# Side-chain preferences at a nanobody interface with a DUF4333 protein

The surface covered by the nanobody was largely helical, bordered by loops and short stretches of strand, and it mixed charged side chains with small nonpolar patches. It belonged to a DUF4333 domain-containing protein from Streptomyces sp. TRM68367.

Target sequence: MAAVAGVITYVLAGKDLQHTTLDRLGLKVKVDGHPAVDRTILEARIEGWYNPLPWIGRKIHDVSCPAHLKAVVGTEEMCTARTDDGRVSIPVRVVRIEGDPTKVKVFWKFER

Starting nanobody (VHH): EVQLQASGGGFVQPGGSLRLSCAASGYISAFAYVGWFRQAPGKEREFVSAITTGPPITTYYADSVKGRFTISRDNSKNTVYLQMNSLRAEDTATYYCAPALRRYGRFIPVGDYYWGQGTQVTVSS

Predicted structure:
């Protein structure tokens, strides 16, 4: 059980790295002419993966990202959320992009 | 990416029942919630019900359906259900499911491209 818990912790801690595939409908979301990850995707993924276990991250709610995340490596934005102790800032950035123009896979990361 | 397909709609008399299904392809746990939403002609899309995608299982209902509708999951089939009882004419709408997020106590569907055409529910005598 300890070895399984250690593997689970390792895997879930790594979910601060997310990927989103922009295809047909997702490619309609643009920022400055570039494909972008819809801000509701950012908000939903952070809501779901910020605190996957009690010792990974902390409990948050009301995740709010100010903009769609432009699919250009190095693009950053500051999302926010609420905790029991007040608001927290959650930096988000694009770390890698793969695929072709019809199916763009964006790897992006949030910080806990 | 995850795709959701709603089905099970139909025509029913007031007081009747229907069970809607939302079949997921892909990793539904990429999102914290799956929600049911509905839209009647000429009206804005509204929240109906939501359920957590993982443990603990928590369910949420709009006030207009509380006590009449029940949301549930079958993890083995990667499917979310909406059991609708005591249907009324005002429940007539296109129903669809989507991944959802919670903000300021309200459920918002994630994007427009994670959900299909929906399934029509018509309640008429």
């Amino acid at each position: 059980m300890a070895a399984v818990a250690g593997v689970i912790t390792y895997v879930l801690a790594g979910k601060d790295l997310q990927h989103t595939t922009l295809d047909r409908l997702g490619l309609k979301v643009k920022v400055d002419g570039h494909p972008a990850v819809d801000r509701t995707i950012l908000e939903a993924r952070i809501e779901g993966w910020y605190n996957p276990l009690p010792w990974i991250g902390r409990k948050i709610h009301d995740v709010s990202c100010p903009a769609h995340l432009k699919a250009v490596v190095g693009t950053e934005e500051m999302c926010t959320a609420r905790t029991d102790d007040g608001r927290v800032s959650i930096p988000v950035r694009v770390v890698r992009i793969e695929g072709d123009p019809t199916k763009v896979k964006v790897f992006w990361k949030f910080e806990r | 990416e995850v795709q959701l397909q709603a089905s099970g709609g139909g025509f029913v008399q007031p007081g009747g029942s229907l069970r809607l299904s939302c079949a997921a392809s892909g990793y539904i746990s990429a999102f914290a919630y799956v929600g049911w939403f509905r839209q009647a002609p000429g009206k804005e899309r509204e929240f109906v019900s939501a359920i957590t995608t993982g443990p603990p299982i928590t369910t949420y209902y709009a006030d207009s359906v509380k006590g009449r509708f029940t949301i549930s999951r079958d993890n083995s089939k990667n499917t979310v259900y909406l059991q609708m009882n005591s249907l009324r004419a005002e429940d007539t709408a296109t129903y669809y499911c989507a991944p959802a997020l919670r903000r300021y106590g309200r459920f918002i569907p994630v994007g427009d491209y994670y959900w299909g055409q929906g399934t029509q529910v018509t309640v008429s005598s």

All structures and binding effects described here were computed, and only experiments could confirm them. Residues are numbered sequentially along each chain, without an antibody scheme. Each variant was made from, and compared with, the best design so far, called the incumbent.

## CDR3 along the central helix

G111->E, in the binder's CDR3, was predicted to bind worse. The glycine backbone had hydrogen-bonded to target T40, whereas the glutamate variant could not be placed reliably. Repulsion from the target's nearby D38 was a possible cause.

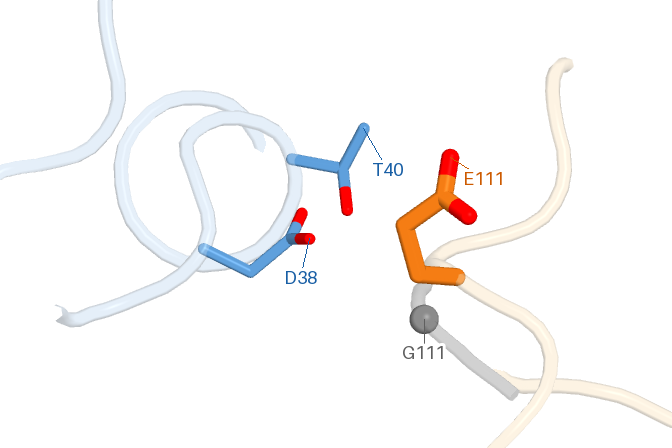
G111->E beside target D38 and T40, with the old side chain gray, the new one orange and target residues blue. Throughout, dashed lines are the polar contacts of just the one model drawn; a bond that most other predictions lack is treated as absent in the text.

With L101->N and R103->K together, the modelled interaction got weaker. Leucine had rested against target T40 and A44; asparagine still touched A44 but hydrogen-bonded to the T40 backbone. Lysine preserved the salt bridge to target E43, while binder R102 lost its backbone hydrogen bond to target E47. Either swap could have been responsible.

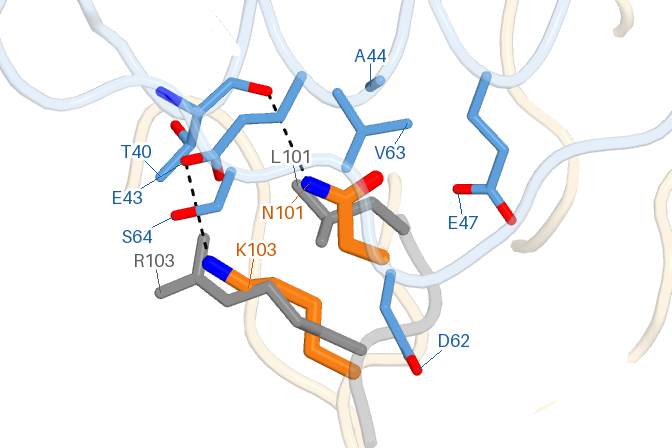
L101->N and R103->K with target T40, E43, A44 and E47.

G111->L left predicted binding about the same, and the incumbent stayed. Leucine retained the backbone hydrogen bond to target T40 and added contact with D38. The site evidently had room for a side chain, although hydrocarbon against an acidic residue may have offered little.

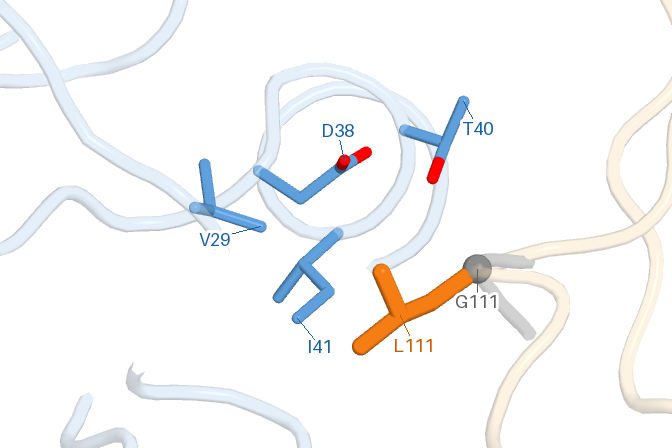
G111->L among target V29, D38, T40 and I41.

V110->M came out far behind in the prediction. Valine had sat against target T40 and I41, and with methionine no dependable binding arrangement emerged. A long, flexible chain probably fitted this part of the helix less well than a compact, branched one.

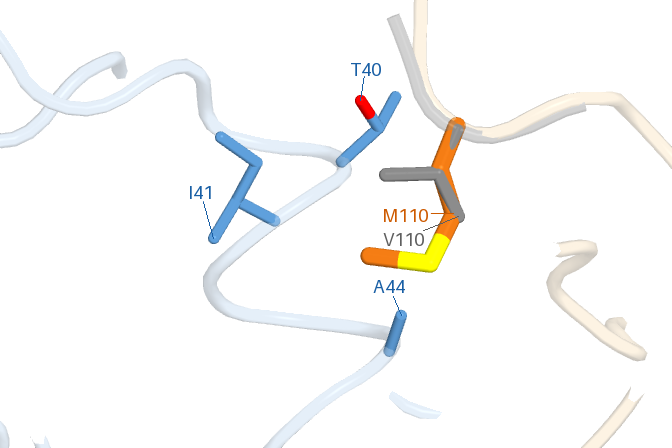
V110->M, laid onto the earlier design's pose, with target T40, I41 and A44.

## CDR1 around target R45

F31->W was computed to be unfavorable. The CDR1 phenylalanine had lain against target A44 and R45. The larger indole may have been hard to accommodate, but the variant's placement was too uncertain to show this.

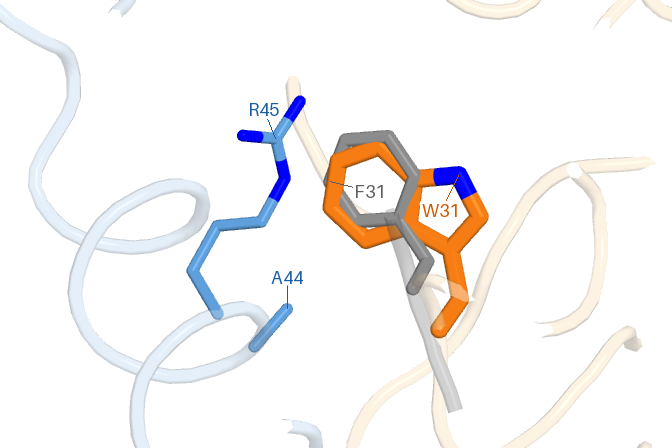
F31->W beside target A44 and R45.

F31->Q weakened the modelled interaction greatly, again leaving the complex poorly defined. Glutamine removed the ring that had covered target A44 and R45. Its larger penalty suggested that losing the aromatic surface cost more than enlarging it.

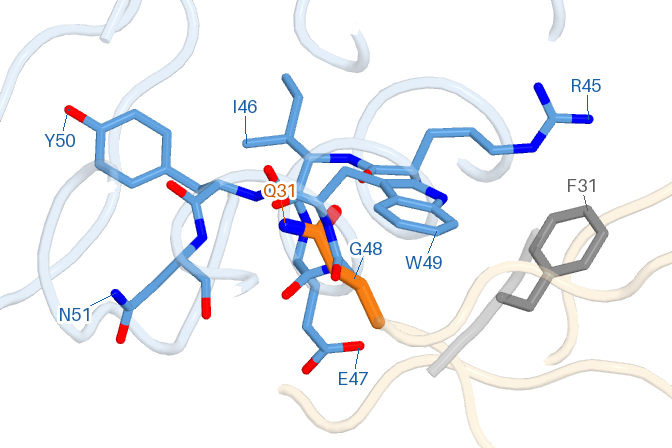
F31->Q, laid onto the earlier design's pose, with target R45 through N51.

A30->D was predicted to bind better and was carried forward. Aspartate kept alanine's contact with target R45, though not its backbone hydrogen bond. In CDR3, L101 gained contact with target E43, and V110 with target A44. A negative charge near arginine may have helped, although D30 showed no salt bridge.

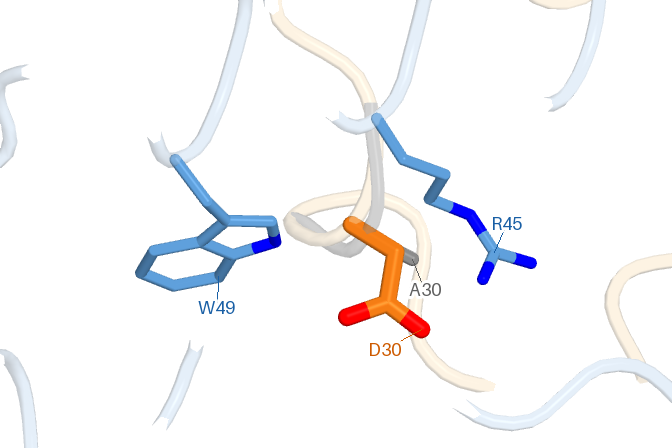
A30->D with target R45 and W49.

The pair S29->T and D30->P fell far behind the new incumbent in the prediction. Position 29 went from grazing target W49 to grazing R45, while position 30 left R45 for W49. Binder E1 lost a salt bridge to target R45, binder F31 lost its contact with that arginine, and binder L101 parted from target E43. Proline may have reshaped the loop, but its effect was not isolated.

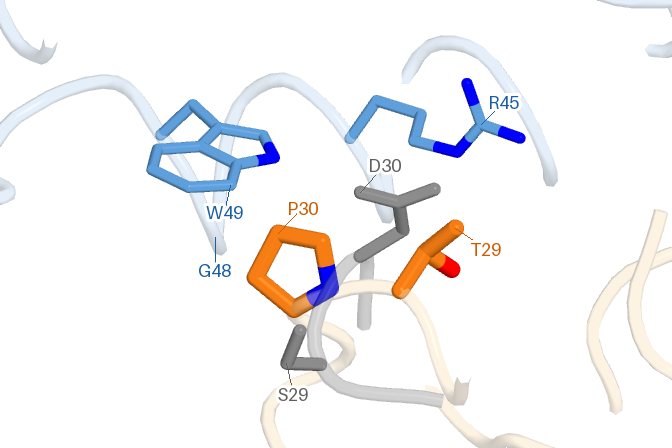
S29->T and D30->P near target R45, G48 and W49.

## CDR3 across the helix and its flanks

Combining P109->H with V110->T was computed to be strongly unfavorable. Proline had only brushed target T40, whereas valine had contacted T40, I41 and A44. The variant had no trustworthy docked structure. Losing proline's rigidity or introducing threonine's hydroxyl into a nonpolar contact could each have contributed.

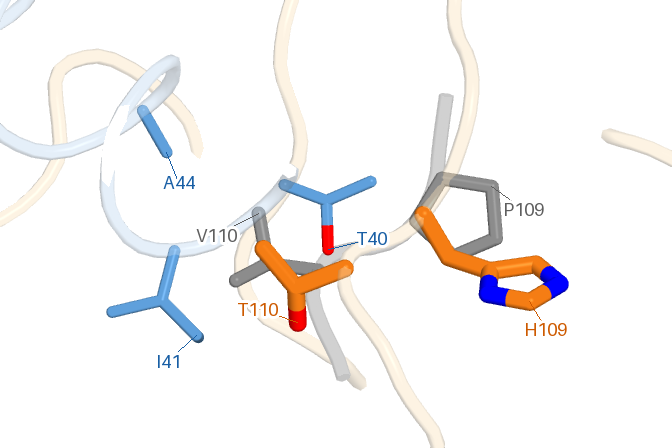
P109->H and V110->T with target T40, I41 and A44.

G111->S strengthened the modelled interaction and joined D30 in the incumbent. Serine kept the backbone hydrogen bond to target T40 and settled against D38 and I41, while binder E1 gained contact with target T20. Set beside glutamate and leucine, this suggested a preference for a small, neutral, polar side chain.

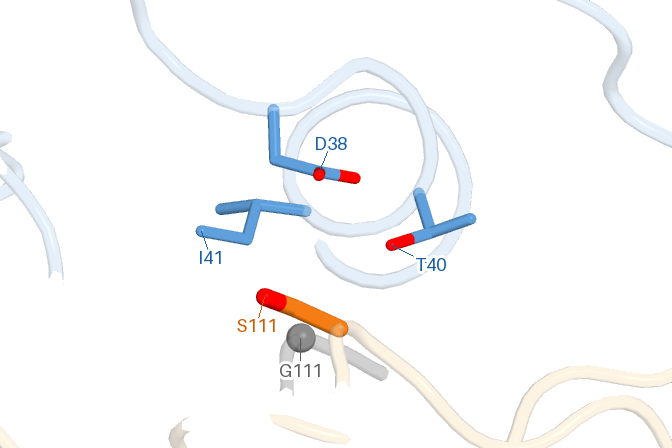
G111->S beside target D38, T40 and I41.

Y113->H was predicted to bind much worse. Tyrosine had covered target L25 and G26, but histidine reached only L25. The binder's framework residue E1 also lost its contact with target T20 and its hydrogen bond to the T21 backbone. The smaller, more polar ring apparently supported this edge of the interface less well.

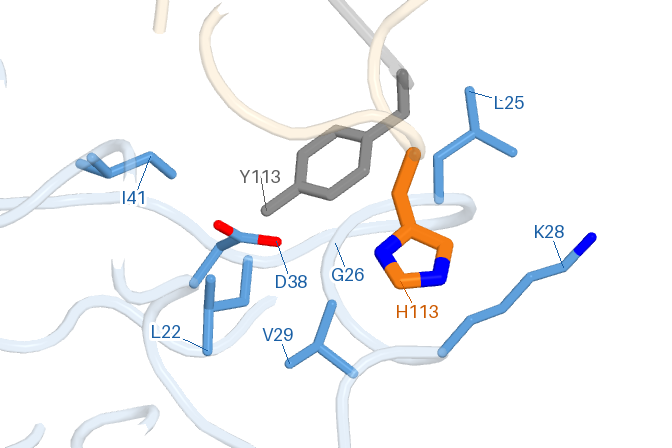
Y113->H with target L25, G26, K28 and V29.

After Y104->G, the modelled interaction was far weaker. The backbone hydrogen bond to target D62 survived, but the ring's packing against D62 vanished. Binder Y33 and R102 both lost their hold on target E47, and binder E1 left target T20, although binder V110 gained a backbone hydrogen bond to target T40. Glycine may have loosened the loop as well as removing surface.

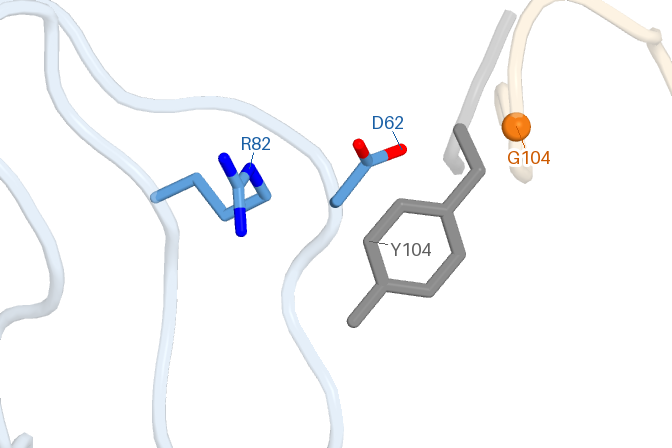
Y104->G near target D62 and R82.

## CDR1 and the base of CDR3

F31->Y and D112->Y together came out ahead in the prediction, and both were kept. Y31 preserved the packing against target A44 and R45 and added a hydrogen bond to R45. Position 112 made no consistent target contact before or after. Binder Y113 gained contact with target K28, while binder E1 and V110 lost packing against target T21 and T40, respectively. The new hydrogen bond was a plausible explanation, but neither swap was tested alone.

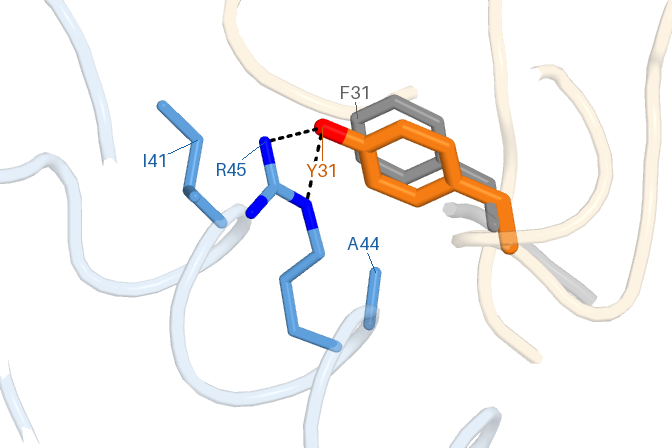
F31->Y with target I41, A44 and R45.

## The acidic patch at target E43 and D62

R103->N was predicted to bind worse. Despite lying near the like charge of target R39, arginine had formed a salt bridge with E43, leaned on D62 and hydrogen-bonded to the V63 backbone. Asparagine merely skimmed D62 and V63, presumably lacking the reach and charge to span the patch.

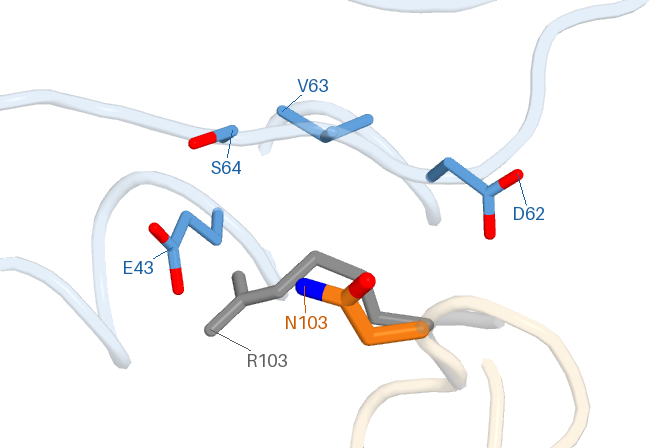
R103->N with target E43, D62, V63 and S64.

P55->G with Y104->D was computed to be unfavorable. Position 55, in CDR2, had no lasting target contact in either form. D104 kept the backbone hydrogen bond to target D62 but replaced ring packing with a nearby like charge. Binder Y112 picked up target L25 and G26 as binder Y113 lost L25 and K28. Repulsion was a likely contributor, though an effect of the CDR2 glycine could not be excluded.

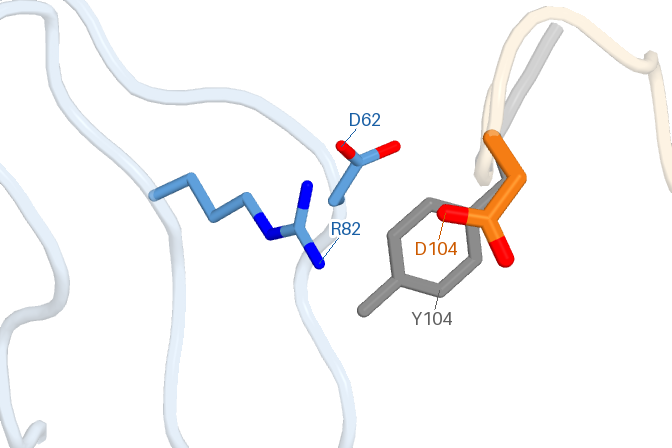
Y104->D beside target D62 and R82.

L101->A and R103->K left the variant far behind in the prediction. Leucine had spanned target T40, E43 and A44, whereas alanine touched only A44. Lysine kept the E43 salt bridge but gave up D62 and V63, and binder Y113 lost target K28. Both replacements reached less of the target, and their separate costs remained unknown.

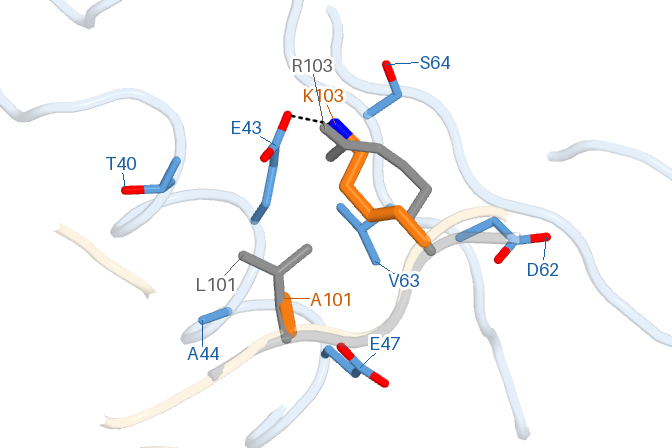
L101->A and R103->K with target T40, E43, A44, D62 and V63.

## The nonpolar patch at target I41

Y114->R made the modelled interaction weaker. Tyrosine had rested on target I41, while arginine found no stable partner, and binder Y113 lost contact with target K28. A flexible, charged chain was probably a poor substitute for a ring against isoleucine.

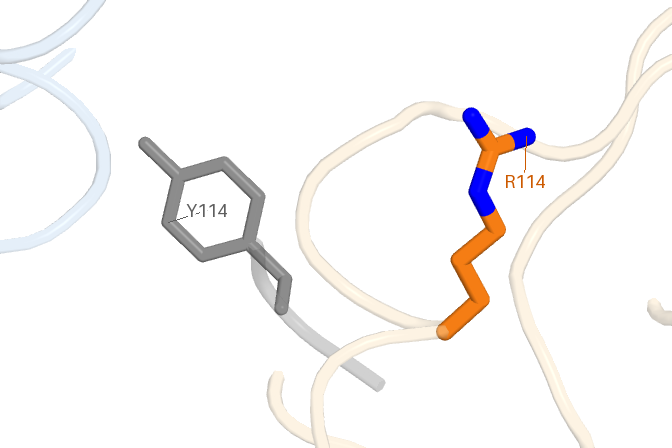
Y114->R, with the old binder laid onto the new pose and no target residue close enough to draw.

## The interface as a whole

The best design carried A30->D, F31->Y, G111->S and D112->Y. It was predicted to bind far better than the starting nanobody, and its interface was modelled with confidence. In that structure, binder D30 hydrogen-bonded to target W49, and binder E1 formed a salt bridge with target R45.

Final sequence: EVQLQASGGGFVQPGGSLRLSCAASGYISDYAYVGWFRQAPGKEREFVSAITTGPPITTYYADSVKGRFTISRDNSKNTVYLQMNSLRAEDTATYYCAPALRRYGRFIPVSYYYWGQGTQVTVSS

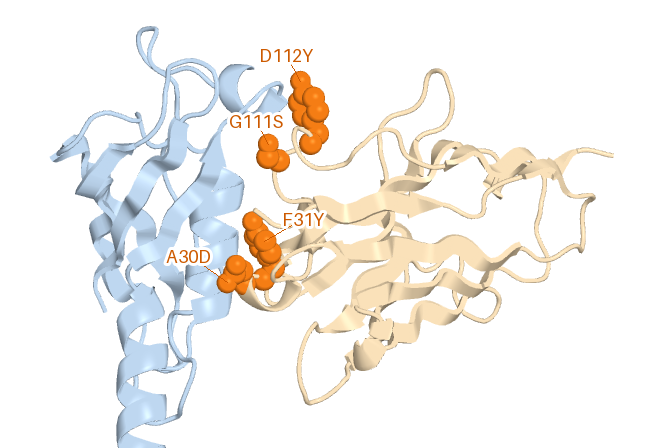
The final complex, with the target pale blue, the binder pale orange and side chains that differ from the start as orange spheres.

The predictions favored a binder that covered the target helix from T40 to R45 with closely fitting side chains: leucine at binder position 101, valine at 110, a small polar serine at 111 and tyrosine at 114. In CDR1 they favored aspartate at 30 and a phenylalanine or tyrosine ring at 31, the latter assessed only alongside Y112. On the flanks, they favored binder R103 reaching from target E43 to V63, binder Y104 against target D62, and binder Y113 against target L25.

The predictions disfavored acidic binder residues facing target D38 or D62, tryptophan or glutamine at 31, methionine at 110, and smaller side chains at 103, 104 or 113. Proline at 30, threonine at 110, aspartate at 104 and replacements of L101 also appeared best avoided, although that evidence came only from paired swaps.